The starting design was a 66-residue minibinder with two helices, set against an SRPBCC domain-containing protein from Rhodobacterales. Its first helix made most of the interface, with support from the second.

Target sequence: MTDQITPDTIKSERFLAAPPERVFQAWADREQRLEWDVPGNDWVIAEFQQDFREDGIETSRFGPEGDPVAESFGRFLNIDPPHRIVSAGVMRSASTGEVTSATMMTLHLEAEGDGTRLTLIDQSVFLGKGETADMRRHGWEEILDKLTRYIEQEGDE

Starting binder sequence: GLTPTQKEQIKLGLYFLAFLLRKIREAAENGEDTEEKIKEFFKNLRKFIEKVIEILEEDEEREKAQ

In silico complex, binder last:
Amino acid sequence: MTDQITPDTIKSERFLAAPPERVFQAWADREQRLEWDVPGNDWVIAEFQQDFREDGIETSRFGPEGDPVAESFGRFLNIDPPHRIVSAGVMRSASTGEVTSATMMTLHLEAEGDGTRLTLIDQSVFLGKGETADMRRHGWEEILDKLTRYIEQEGDE
Amino acid sequence: GLTPTQKEQIKLGLYFLAFLLRKIREAAENGEDTEEKIKEFFKNLRKFIEKVIEILEEDEEREKAQ
């Protein structure tokens, strides 16, 4: 039961009060990713590498400060600025190195009025090694809320 | 004792339960409905308890094979 392979597709939508070029930059710029791209208030990105181009590699190691729990490895399959990013890769346990899931992620940004309709599609298989679809779903919801706050709260200097 | 993989599964499950509790607290503080979040927490708590029992049974079987 506990080692079952579980496929799942997560689709999330948000409206962001910023143009697609601004939202795209939040994903494409390493320094900006570090500001929002981790779930939870107490989790941090301990290491992040990004070669933002088609066929480029992106890696992230994250978790509670001083205690990373996960490492992502991804390759960009398609980048169509400012509208689309497609990547595919795996998540690994930071402590054991075991692959816990495999994922293709699609980000789509469409202009809507003066803002952006963001659609995120995560197509995954979870390998029964502790990581679950419920964890991933909640993780994306938290991350997308943080992205929204990051983008919409900027400019109060 | 527990293997590194078993320890990691327990730790990850505990982090997720703590996260769900934080979301319930935040919803309550914001005056939002908490009923569905509470149901989800207990569903995941039950799954976690079952996982820990399985881990402990696996550990016992490994020790017997010793």

Early in helix 1, the binder's Glu8 hydrogen-bonded to target Ser95, Gln9 and Leu12 rested on the target loop around Gly130, and Lys11 and Tyr15 engaged target Asp67. Further along, Phe16, Phe19 and Leu20 lay against the target helix carrying Asp134, Met135, His138 and Glu142, while Arg22 and Lys23 formed salt bridges to that glutamate. From helix 2, Glu40 hydrogen-bonded to target His138 and Lys47 paired with target Asp134.

All structures here were computational predictions, and every outcome was calculated from the modelled interface rather than measured. Each trial made substitutions in the best binder so far, which I call the parent sequence.

Trial 1 combined T5L, L12V and L20T, and predicted binding was far weaker. In helix 1, Thr5 had only grazed the target, but Leu12 had covered target Gly130, Glu131 and Met135, and Leu20 had met His138. The variant could not be placed reliably. Shorter, beta-branched residues at 12 and 20 may have cost both reach and helix stability.

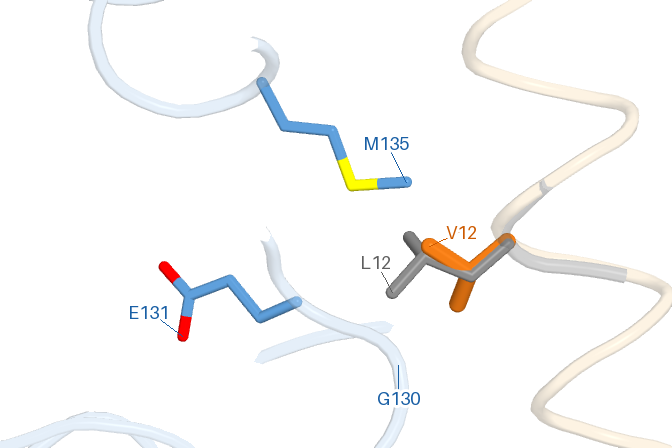
L12V overlaid on the parent's pose near target Gly130, Glu131 and Met135, with the old side chain gray, the new one orange and target residues blue. Only one of the repeated predictions is pictured each time, with dashes for its possible hydrogen bonds; the text counts only contacts that most of the models share.

Trial 2 tried L12H, Y15V and N44H, and predicted affinity fell sharply. Tyr15 had nestled against target Trp43, Pro64 and Val69 while hydrogen-bonding to Asp67, a job valine is poorly equipped for. His12 put a polar ring in place of a hydrophobic contact, and Asn44 in helix 2 had been peripheral. No dependable binding mode emerged, and the blame could not be divided.

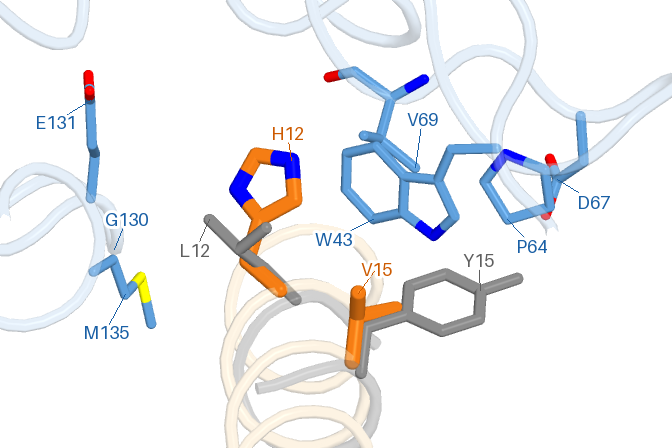
Y15V and L12H overlaid on the parent's pose, with target Trp43, Pro64, Asp67, Val69 and Met135.

In trial 3, T5Q with F19A left computed binding about level. Gln5 settled against target Glu98, whereas Ala19 gave up the phenyl ring's contacts with His138 and Glu142. Elsewhere, binder Glu8 gained target Ser93, Leu12 lost some packing and Lys23 lost its salt bridge. Gains and losses may have cancelled, and the starting design remained the parent sequence.

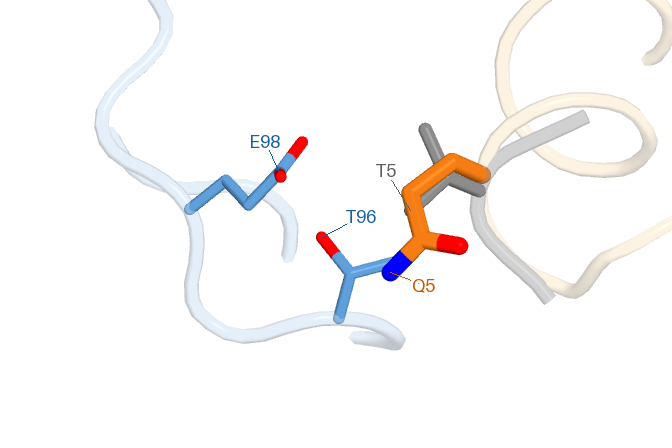
T5Q beside target Thr96 and Glu98.

Trial 4 introduced Q9M, L12W and N44V, which together were predicted to boost binding. Trp12 kept leucine's contacts and also reached the target strand residues Val69 and Ala70. Met9 lay on target Lys129 and Gly130 as glutamine had, and Val44 made no lasting contact. Binder Glu8 picked up target Ser93 and Thr96, although Lys47 lost its bridge to Asp134. The broad indole spanning strand, loop and helix seemed the likeliest contributor, but it was not tested alone. All three substitutions were carried forward.

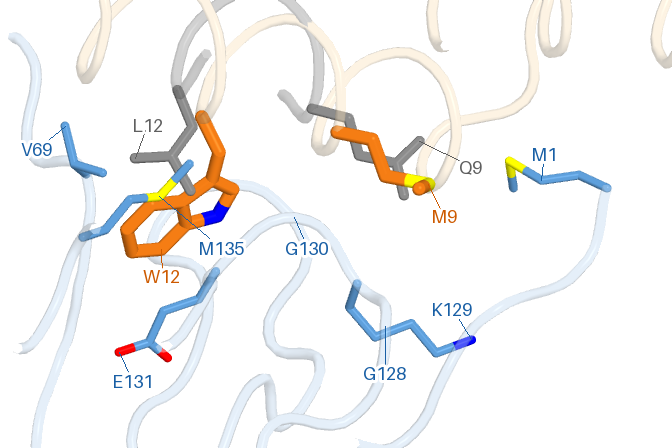
L12W and Q9M among target Val69, Lys129, Gly130, Glu131 and Met135.

With K23N and E54V, trial 5 scored below the new parent sequence. Lys23 now only brushed target Glu142, as did Asn23, and Val54 in helix 2 dropped a faint contact with target Met1. A hydrogen bond from binder Thr5 to target Glu98 also disappeared, but contacts at the substituted sites explained little.

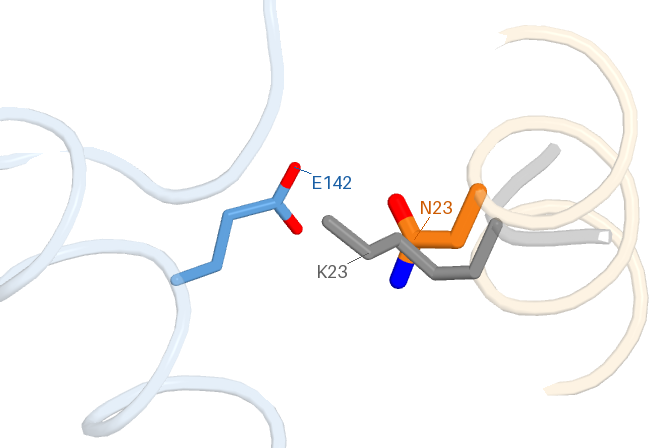
K23N next to target Glu142.

Trial 6 made E8V, K23P and E26H, and computed binding went down steeply. There was no trustworthy complex to inspect. Valine could not have supplied Glu8's side-chain hydrogen bonds to target Ser93 and Ser95, and proline, which lacks a backbone NH, probably disturbed helix 1. Glu26 had merely skimmed target Asn41.

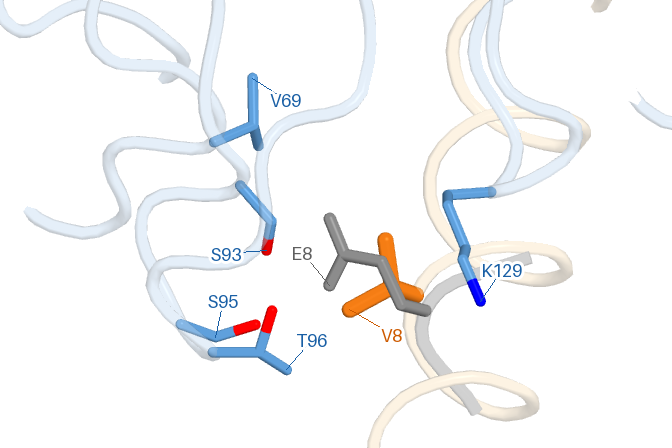
E8V with target Ser93, Ser95, Thr96 and Lys129.

Trial 7 paired M9Y with W12M, and predicted binding was weaker. Tyr9 kept target Gly130 but lost Lys129, while Met12 held Gly130 and Met135 but gave up Val69, Ala70 and Glu131. A slender, flexible chain apparently covered this patch less well than an indole, though the tyrosine may have shared responsibility.

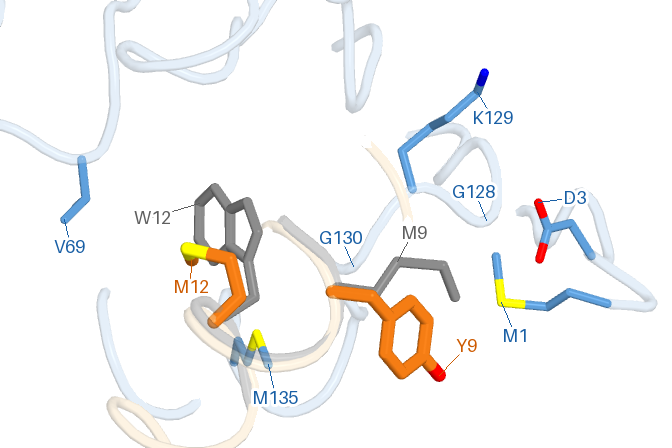
W12M and M9Y near target Val69, Lys129, Gly130 and Met135.

In trial 8, the substitutions were Y15W and V44Q, and predicted affinity rose. Trp15 stayed against target Trp43 and Val69, without tyrosine's Pro64 contact or Asp67 hydrogen bond. On helix 2, Gln44 reached target Asp134 and hydrogen-bonded to it, and Lys47 regained its salt bridge there. Glutamine plausibly suited that carboxylate because it offers a donor that valine lacks and more reach than the original asparagine. Either substitution could have driven the gain, and both entered the parent sequence.

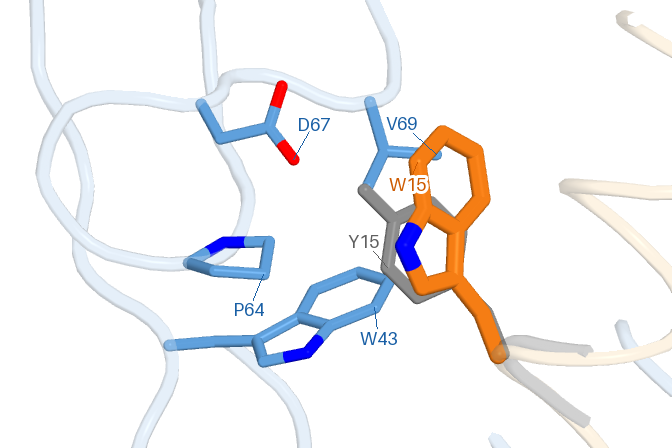
Y15W with target Trp43, Pro64, Asp67 and Val69.

Trial 9 put E40D, Q44I and K47Q into helix 2, a set predicted to diminish binding greatly. The shorter Asp40 still hydrogen-bonded to target His138 but no longer packed against it. Ile44 could not hydrogen-bond to target Asp134, and neutral Gln47 lost the salt bridge. Together these losses suggested that the polar contacts of helix 2 mattered as a group.

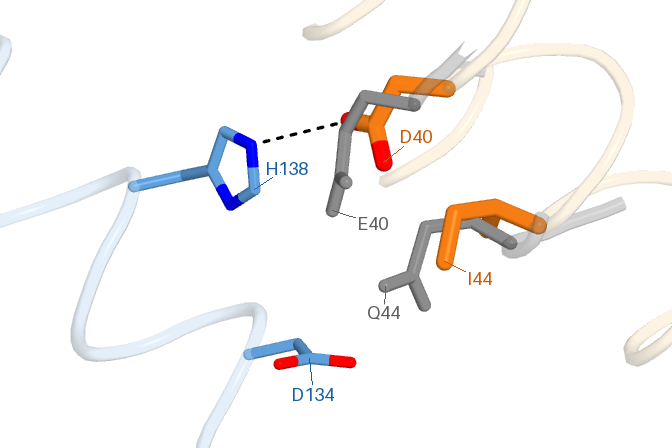
E40D and Q44I facing target Asp134 and His138.

Trial 10 applied M9Y and W12M to the updated parent sequence and scored below it. Met12 retained target Glu131 this time but again missed Val69 and Ala70, and Tyr9 traded Lys129 for Met1. Binder Lys51 also gained target Met1, while Arg22 left Gly40. The new contacts at the target's N-terminus apparently did not make up for the lost coverage.

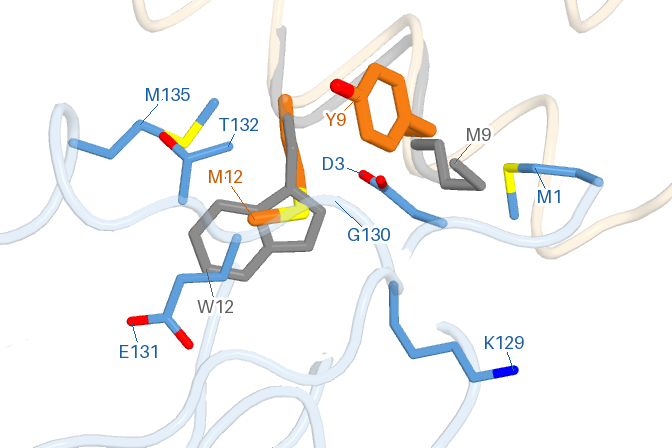
W12M and M9Y alongside target Met1, Lys129, Gly130, Glu131 and Met135.

Trial 11 tested A28I alone, and predicted affinity hardly moved. At this site late in helix 1, neither side chain engaged the target consistently, so the extra bulk presumably had nothing to bury. Alanine stayed.

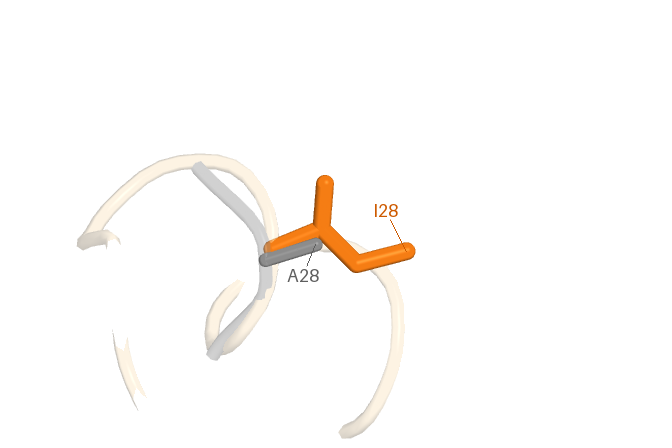
A28I, with no target residue near enough to draw.

For trial 12, E8R, L20T and K47E made predicted binding much weaker. The variant had no convincing placement. Glu47 would have set a negative charge opposite target Asp134, lysine's former partner. Arginine may also have fitted poorly among target Ser93, Ser95 and Thr96, and threonine offered less surface to His138 than Leu20 had.

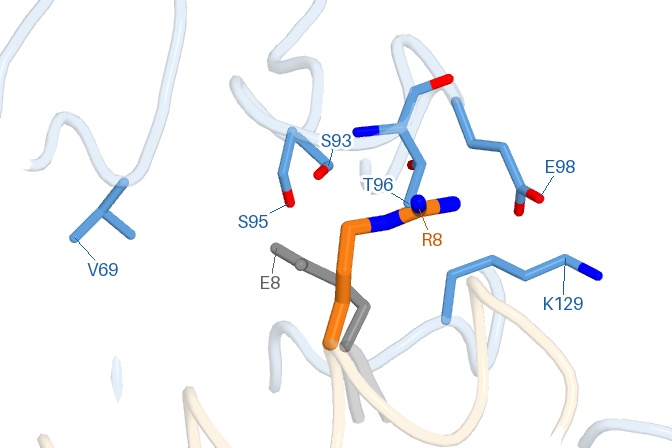
E8R overlaid on the parent's pose, near target Ser93, Ser95, Thr96 and Glu98.

The lone substitution in trial 13, K23F, scored far below the parent sequence. In that parent, Lys23 formed a salt bridge with target Glu142, and with phenylalanine the binder's position became uncertain. Losing the charge pair was a plausible cause, though lysine's bridge had come and gone in earlier designs, so a bulky ring beside the carboxylate probably added its own penalty.

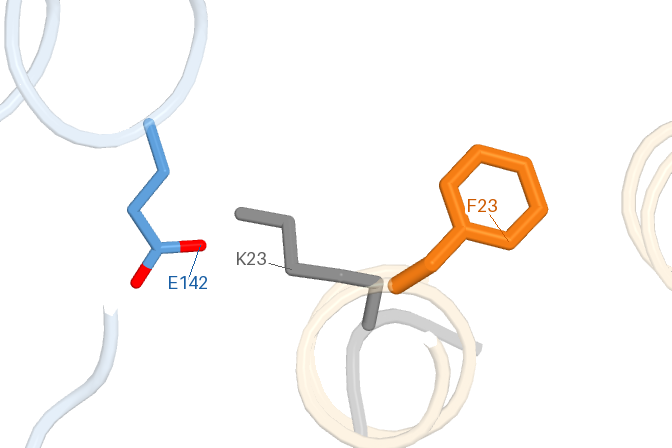
K23F overlaid on the parent's pose beside target Glu142.

Trial 14 brought together F19V, E26L and E54Y, and predicted affinity fell a long way. Phe19 had lain across target His138 and Glu142, whereas Val19 only grazed Trp43 and Glu142. Leu26 remained marginal, and Tyr54 found target Thr2. Losing the ring could not be the whole explanation, since alanine had been tolerated alongside T5Q. Valine's weak helix preference or the accompanying substitutions may have mattered.

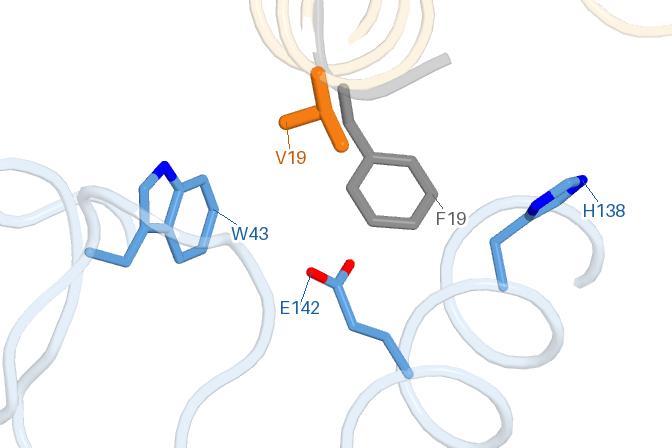
F19V with target Trp43, His138 and Glu142.

Trial 15 used E8Q, R22K and E26D, with essentially no change in computed binding. Gln8 hydrogen-bonded to target Ser93, Thr96 and the backbone of Lys129. Lys22 rested on target Asn41 but lost arginine's Gly40 contact and Glu142 salt bridge, and Asp26 had no regular partner. A gain at one end of helix 1 may have offset a loss at the other. The set was not kept.

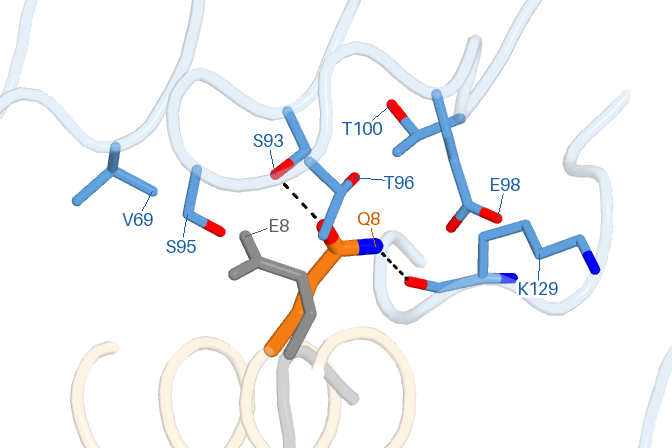
E8Q amid target Ser93, Ser95, Thr96 and Lys129.

Trial 16 made E8Q by itself, and computed binding went up. Gln8 gave up the hydrogen bond to target Ser95 but kept Ser93 and added bonds to Thr96, Glu98 and the Lys129 backbone. Binder Lys23 also gained packing against target Glu142. An amide can both donate and accept hydrogen bonds, and it carries no charge to repel Glu98, which likely explained its advantage over glutamate. The result also implied that R22K and E26D together had masked this benefit. Gln8 joined the parent sequence.

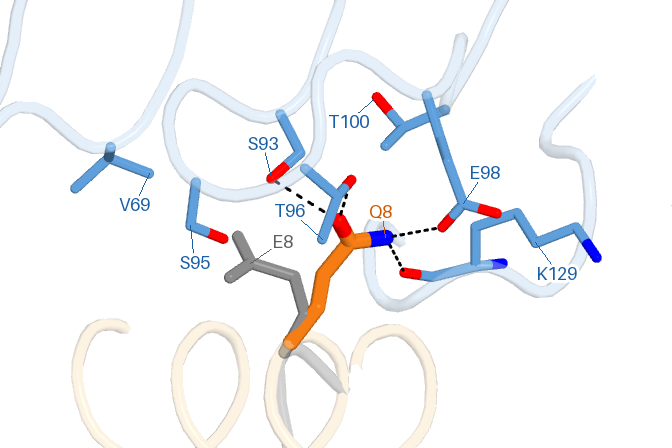
E8Q with target Ser93, Thr96, Glu98 and Lys129.

In trial 17, I24V and K64A scored about even with the parent sequence. Neither position 24 in helix 1 nor position 64 in helix 2 had a persistent target contact before or after, and neither substitution was retained.

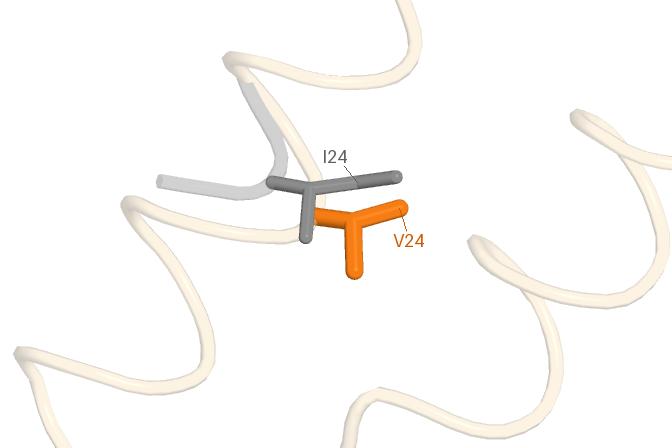
I24V, with no target residue within drawing range.

Trial 18 combined Q8T, F19L and E40D, and predicted binding was substantially weaker. Thr8 bonded to target Ser93 and Ser95 but missed Thr96, Glu98 and Lys129. Leu19 kept Glu142 while losing His138, which Asp40 now scarcely reached. Binder Trp15 shifted from target Val69 to Pro39 and Met135, and Thr5 and Lys23 lost packing. Shrinking three interface side chains at once seemed to loosen the whole fit.

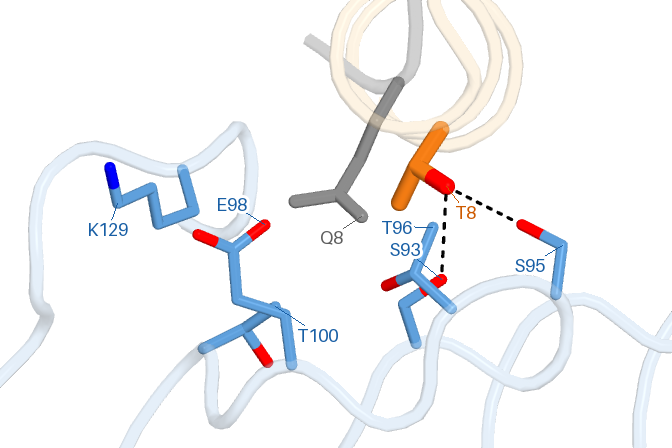
Q8T near target Ser93, Ser95, Thr96, Glu98 and Lys129.

The best design was the one from trial 16. It differed from the start by E8Q, Q9M, L12W, Y15W and N44Q, its interface was confidently modelled, and its predicted binding was far stronger.

Final binder sequence: GLTPTQKQMIKWGLWFLAFLLRKIREAAENGEDTEEKIKEFFKQLRKFIEKVIEILEEDEEREKAQ

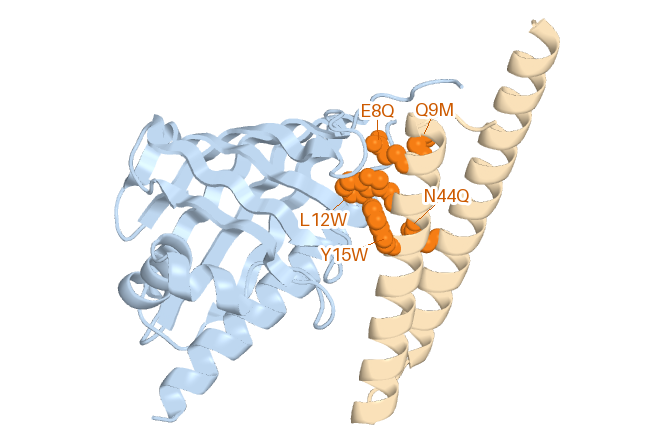
The whole final complex, with the target pale blue, the binder pale orange and side chains that differ from the start as orange spheres.

Against this target, the predictions favored a neutral amide at binder position 8, long enough to link target Ser93, Thr96 and Glu98 with the Lys129 backbone. That was the only gain traced to a single substitution. In combination, they also favored broad hydrophobic coverage from helix 1, with Met9 on target Lys129 and Gly130, Trp12 stretching from Val69 and Ala70 to Met135, and Trp15 against Trp43 and Val69.

Along the target helix, the favored designs surrounded His138 with binder Phe16, Phe19, Leu20 and Glu40, although Phe16 was never varied. They met the flanking acids with donors and positive charges, using Gln44 and Lys47 for target Asp134, and Arg22 and Lys23 for Glu142. In the final model, Arg22 also reached target Asp42.

The clearest thing to avoid was phenylalanine in place of Lys23. With less certainty, because the substitutions came in groups, the predictions also disfavored smaller residues at 12, threonine at 20, aspartate at 40, an acid at 47, and proline or valine along the contact face of helix 1. Substitutions away from the interface, at 24, 28 and 64, made little difference to predicted binding.